Designing a minibinder against the copper chaperone PCu(A)C

The binder covers a patch of strands and adjoining loops on PCu(A)C, a copper chaperone from Sphingomonadales. The patch offers an exposed strand edge, methionine and histidine side chains, and loops bearing prolines and arginines. All structures and outcomes here are computed predictions, untested by experiment.

Target sequence: MKRLVPIMAALLALQACNAQPTPVTAASPSVRLPAVPGRPAAGYFELDADPGQGALTSVSAPQAHRVEMHETMSAGNMTSMRPLDRVAVPAGQRLVFAPGGRHLMLYDLNPAIRPGGEVTLVLHFEHGPPVTLSARVESAGGPE

Starting binder, 63 residues: DDSSNIIIIKVIFEDKNGKRIPHYMKVEEDNIGLLENMIDEVEVEEGLRAIYIYILKKVKEEQ

Predicted starting complex, target first:
């Protein structure tokens, strides 16, 4: 069963402190191209994954030579990163790869790929068949 | 011994208007290759370009 994040707080323009709503489009898979040619691209997605498939163990993309999973952590003005070799799927929750958190790095992406194009993401789990997503390609910095 | 050290790095990024934006990063010495990935992610995610990298200090990781 696929669910989009509901839009719950759009009624008033007055924002509560720290209670900002999630953007309407948060669920769409995307790949952001590097500003500098030859650098890796970044990939993002959200998925209602089946916990019975176990953890996500890898991602591949036919348009890229190698895909790695990473997690960025920030505390104050200090950033760190760690590689991920598996990502557990919590029961009843979405698997989330989003800017500032978990993300994909796509190395040696086909240089013919341009903003507005597509990249296929193939998600491999411990059990069961892979899940295929079609990610839209965006320029560095994401949508304006 | 085999203790990991933490490298503290300051990276100056530049946006398309020439504004300079510092980011502070930490990485385990044994994993210094991740610094390039961290820089690449900031460039892609924020539309910035790294122009300077400063190694500020090396700190022994607390166990």
């Amino acid at each position: 069963m696929k669910r989009l994040v509901p839009i719950m707080a759009a009624l008033l323009a007055l924002q509560a402190c720290n209670a900002q709503p999630t953007p309407v489009t948060a669920a769409s898979p995307s790949v952001r191209l590097p500003a500098v040619p030859g650098r890796p691209a970044a990939g993002y997605f959200e998925l209602d994954a089946d916990p019975g498939q176990g953890a996500l163990t890898s991602v591949s993309a036919p348009q890229a030579h190698r895909v790695e999973m990473h997690e960025t952590m920030s505390a104050g003005n200090m950033t760190s990163m760690r590689p991920l070799d598996r990502v557990a799927v919590p029961a009843g929750q979405r698997l989330v790869f989003a800017p500032g958190g978990r993300h994909l790095m796509l190395y040696d992406l086909n240089p013919a790929i341009r903003p507005g194009g597509e990249v296929t993401l193939v998600l491999h789990f411990e059990h069961g068949p892979p899940v295929t997503l079609s990610a839209r390609v965006e320029s560095a910095g994401g949508p304006e | 011994d085999d203790s990991s050290n933490i490298i503290i790095i300051k990276v100056i990024f530049e946006d398309k208007n020439g504004k300079r934006i510092p980011h502070y990063m930490k990485v385990e010495e044994d994993n210094i290759g991740l610094l390039e990935n961290m820089i690449d992610e900031v460039e892609v995610e924020e539309g910035l370009r790294a122009i300077y990298i400063y190694i500020l200090k090396k700190v022994k990781e607390e166990q």

The binder's second strand pairs with the backbone of target T79, while its helix lies across the rest of the patch. Each step changes the incumbent, the best design so far, and is compared with it.

The first step is V44I, in the helix. Binder V44 touches target R32, L33, P34 and A42 and forms a backbone hydrogen bond with G141. Following V44I, the binder is predicted to bind about as tightly as the incumbent, which stays. The variant cannot be placed reliably, so the fit of the extra methyl group is unknown.

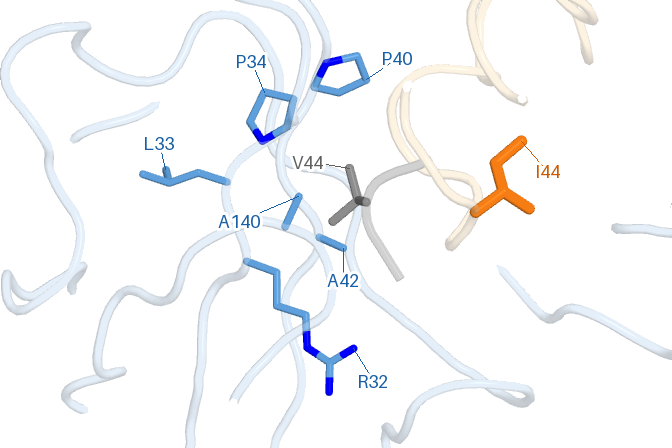
V44I overlaid on the earlier pose near target R32, P34 and A42, with the old side chain gray, the new one orange and target residues blue. In every panel, a dashed line is a polar contact in that particular model; only those that persist from model to model count as bonds in the text.

E43V replaces a helix glutamate that forms a salt bridge with target R39. In comparison to the incumbent, this binder shows a predicted loss of affinity and is dropped. Its pose is uncertain, but a β-branched valine may suit this helical position poorly.

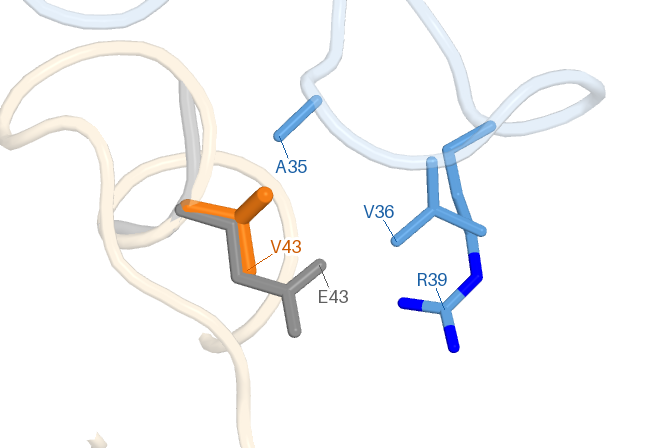
E43V overlaid on the earlier pose beside target A35, V36 and R39.

K26P falls in the second strand, where the lysine rests against target M78 and S80 and pairs its backbone with T79. Carrying K26P, the modelled complex appears less stable, and the change is discarded. No dependable pose emerges. Proline lacks an amide hydrogen and distorts strands, so it probably disrupts the pairing.

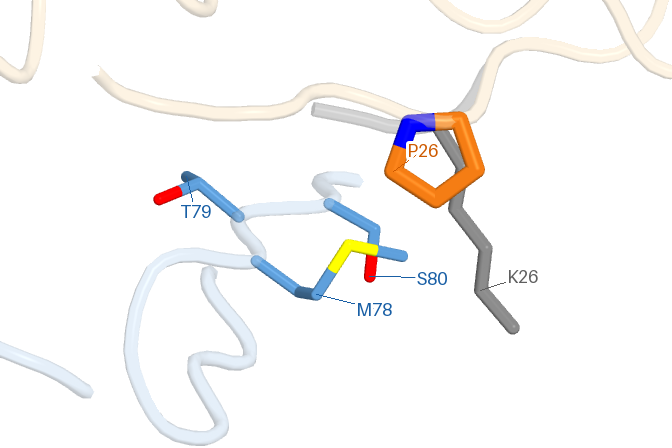
K26P next to target M78, T79 and S80.

E43Q swaps the glutamate bridging to target R39 for its neutral amide. The binder is predicted to bind more tightly and becomes the incumbent. Q43 only grazes target A35, V36, R39 and A140, but binder E36 takes up the salt bridge with R39, and binder Y24 gains a backbone hydrogen bond to T79. Position 43 thus seems not to need a charge, and glutamine suits a helix better than valine does.

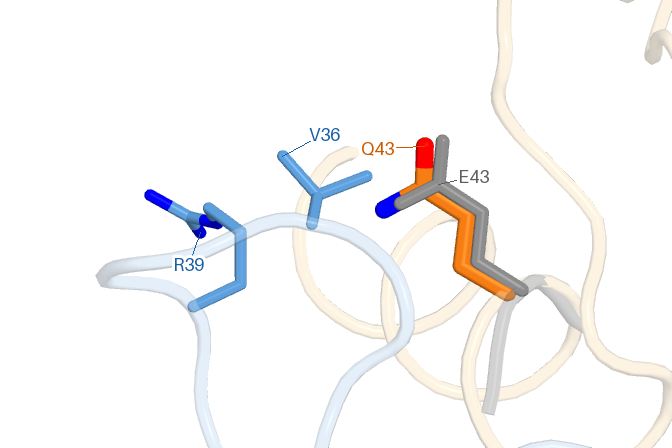
E43Q beside target V36 and R39.

M25F enlarges a second-strand residue that only brushes target M78 and T79. Against the incumbent, it shows a large predicted loss of affinity and is rejected. With no reliable pose, the contacts offer no explanation.

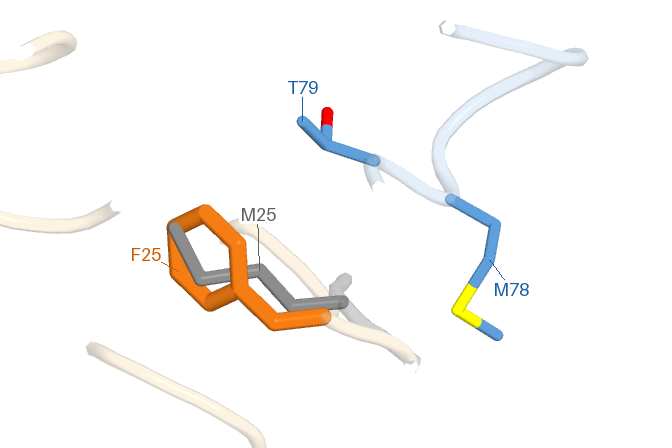
M25F near target M78 and T79.

R49L, in the third strand, replaces an arginine lying against target V36. The modelled complex appears as stable as the incumbent, so the arginine stays. Leucine touches target A35 instead, apparently trading one modest nonpolar contact for another.

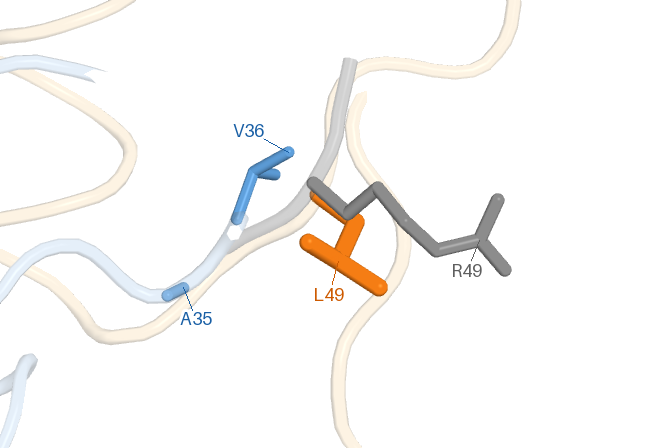
R49L beside target A35 and V36.

E36L, N37D and M38S come together in the helix. Binder E36 bridges to target R39, N37 touches H70 and hydrogen-bonds to Y107, and M38 lies on S80 and M81. Following these changes, the binder is expected to bind far less tightly, and none is kept. The pose is unresolved. Lost polar pairing or lost nonpolar bulk could be responsible, but no single change can be blamed.

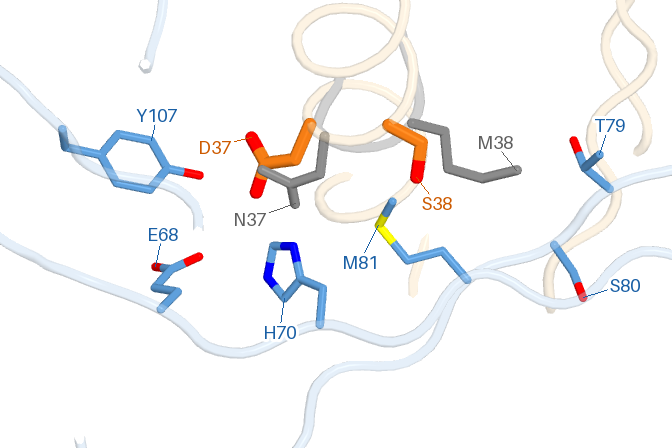
N37D and M38S overlaid on the earlier pose near target H70, S80, M81 and Y107.

E41I replaces a helix glutamate that hydrogen-bonds to target T72 and H103 and touches M81 and H103. In comparison to the incumbent, this binder shows a large predicted gain in affinity and takes its place. Isoleucine gives up the hydrogen bonds but still sits against M81 and H103. Burying a carboxylate beside methionine probably costs more in lost hydration than those bonds repay, whereas a hydrocarbon side chain pays little such penalty.

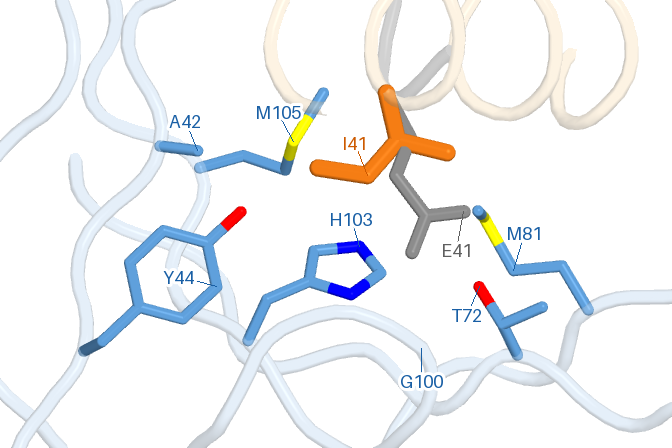
I41 in the E41I variant among target T72, M81, H103 and M105.

The next step combines Y24V, D40S and V44I. Binder Y24 lies on target M78 and pairs with T79, D40 bridges to R39 and touches P40 and M105, and V44 meets R32, P34, A42 and G141. The modelled complex appears less stable, and the incumbent stays. V24 keeps the strand pairing but loses an additional backbone hydrogen bond to T79. S40 loses the salt bridge, and I44 adds contact with target A41. Binder K26 also loses contact with S80, and binder E45 its backbone bond to R32. These losses plausibly contribute, though the changes cannot be separated.

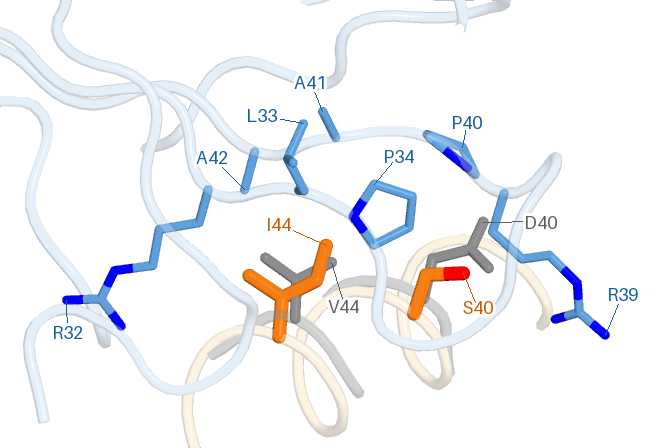
V44I and D40S near target R32, P34, R39, P40 and A42.

E36I removes the helix glutamate that leans on target R39 and pairs with its charge. The binder is predicted to bind as tightly as the incumbent, and the change is not adopted. Isoleucine hardly reaches R39, suggesting that this salt bridge is dispensable, perhaps because binder D40 also pairs with that arginine.

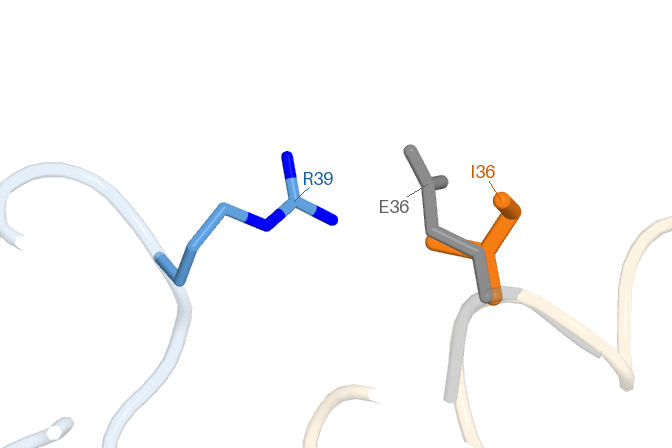
E36I beside target R39.

K57E reverses a charge in the third strand, at a position with no lasting target contact. Predicted affinity is essentially unchanged, and the lysine stays. The glutamate does not engage the target either, which likely explains the result, although binder N37 picks up contact with target M105.

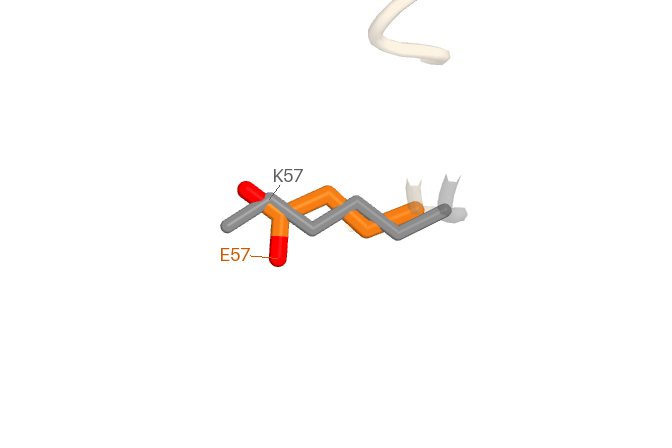
K57E, with no target residue close enough to draw.

Y24H, M38F and D40Q alter the binder's contacts with target M78 and T79, with S80 and M81, and with R39, P40 and M105, respectively. Carrying them, the modelled complex appears far less stable, and all are discarded. H24 keeps the strand pairing without the additional bond to T79, F38 shifts from S80 to T79 while staying on M81, and Q40 keeps its neighbors but has no salt bridge. The lost charge at 40 or a rigid ring at 38 may be costly, but neither is tested alone.

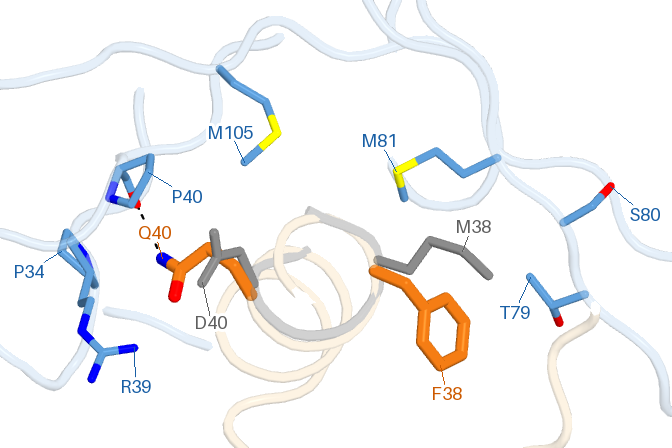
D40Q and M38F near target R39, P40, T79, S80 and M81.

Y24K, M38L and V44A are made together. Binder Y24 holds target M78 and T79, M38 lies on S80 and M81, and V44 sits among R32, P34 and A42. Following these changes, the binder is predicted to bind more tightly and becomes the incumbent. K24 and L38 preserve their predecessors' contacts. A44 touches target A41 and A42 and keeps the backbone bond to G141. Binder Q43 now pairs its backbone with A35 and touches V36, and binder N37 reaches M81. A smaller residue at 44 may let the helix settle closer, though the credit belongs to the set.

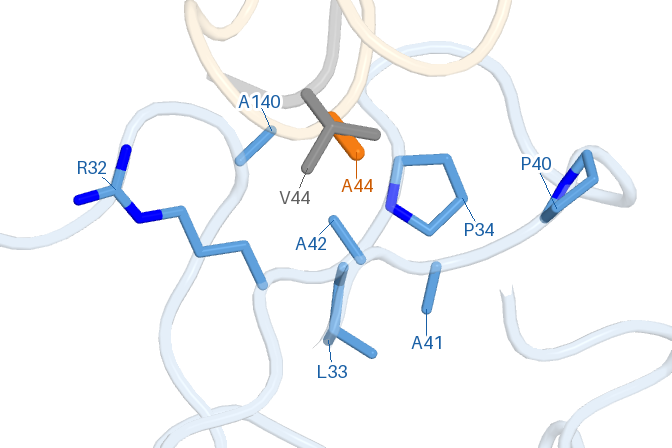
V44A near target R32, P34, A41 and A42.

E36D, E45R and R49I follow. Binder E36 bridges to target R39, and R49 rests on A35 and V36. Binder E45 touches target Y44 and P99 and hydrogen-bonds to R32, Y44 and G100. In comparison to the incumbent, this binder shows a large predicted loss of affinity and is rejected. It has no trustworthy pose. Since other changes at 36 and 49 are tolerated singly, suspicion falls on E45R, which removes hydrogen-bond acceptors and brings positive charge near target R32. That remains an inference.

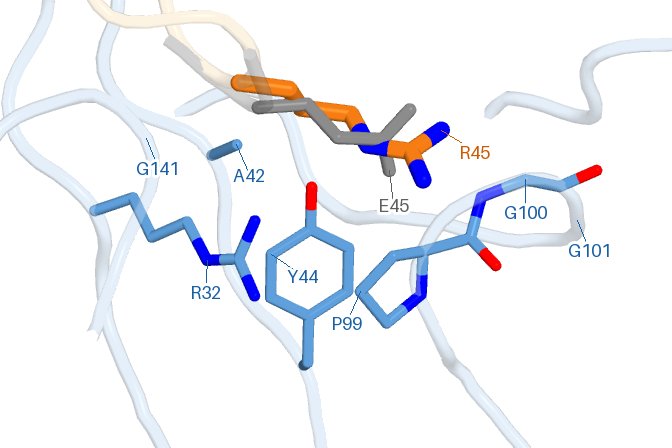
E45R overlaid on the earlier pose near target R32, Y44, P99 and G100.

A44I enlarges the helix alanine that meets target A41, A42 and G141. The modelled complex appears far less stable, so alanine stays. No reliable pose is found. Isoleucine is neutral against valine in the starting design, so the likely reading is that alanine allows a close fit in the present design that neither branched residue does.

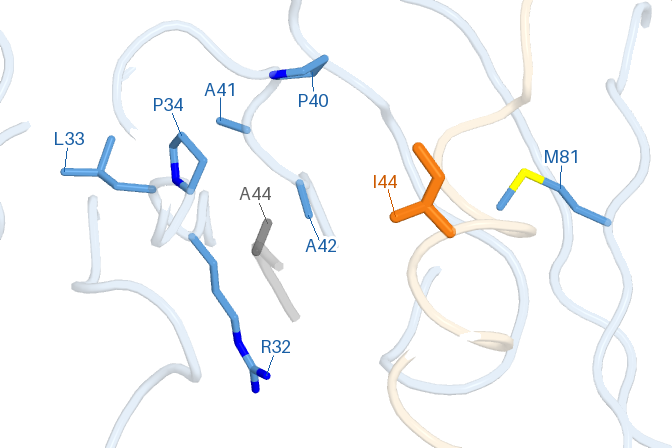
A44I overlaid on the earlier pose near target P34, A41 and A42.

M25F is tried on the current incumbent, where the methionine still only skims target M78 and T79. The binder is predicted to bind about as tightly, and the change is not kept. F25 and binder L38 both gain contact with T79, while binder K26 loses S80. The contrast with the earlier large loss suggests that the ring's effect depends on the surrounding design, though the contacts do not show how.

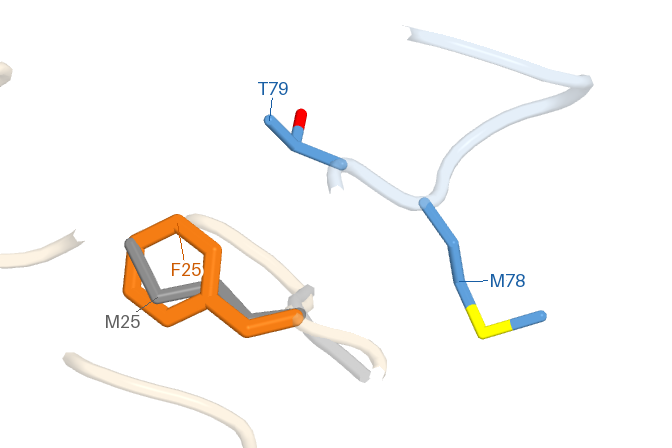
M25F beside target M78 and T79.

The best design overall carries Y24K, M38L, E41I, E43Q and V44A. It is predicted to bind far more tightly than the starting binder, and its interface is modelled with confidence.

Final binder: DDSSNIIIIKVIFEDKNGKRIPHKMKVEEDNIGLLENLIDIVQAEEGLRAIYIYILKKVKEEQ

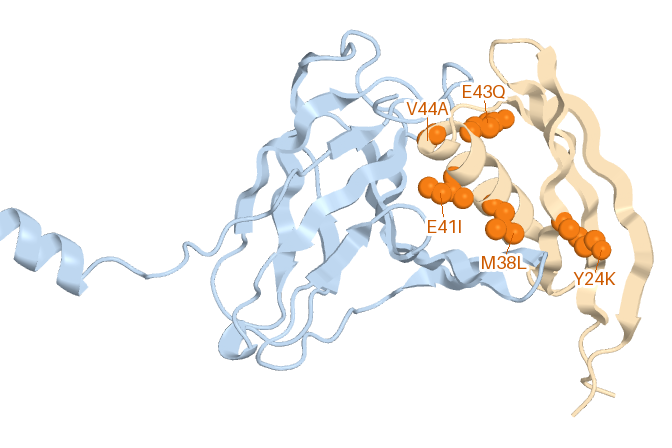
The whole final complex, with the target pale blue, the binder pale orange and side chains that differ from the start as orange spheres.

The predictions favor a binder that pairs its backbone with target T79 through positions 24 and 26, with binder I8, K24 and K26 covering M78. Most clearly, they favor a nonpolar side chain such as isoleucine at binder 41, against target M81, H103 and M105. They also favor glutamine at 43 and alanine at 44, close to the target backbone at A35 and G141. Leucine at 38, D40 facing target R39, N37 bonding to Y107, and E45 bonding to target Y44 and G100 fit the best design, though none is tested alone. Binder positions 36, 49 and 57 appear more tolerant. The choices to avoid are proline at 26, glutamate at 41, valine at 43, bulk at 44 and, less certainly, a positive charge at 45.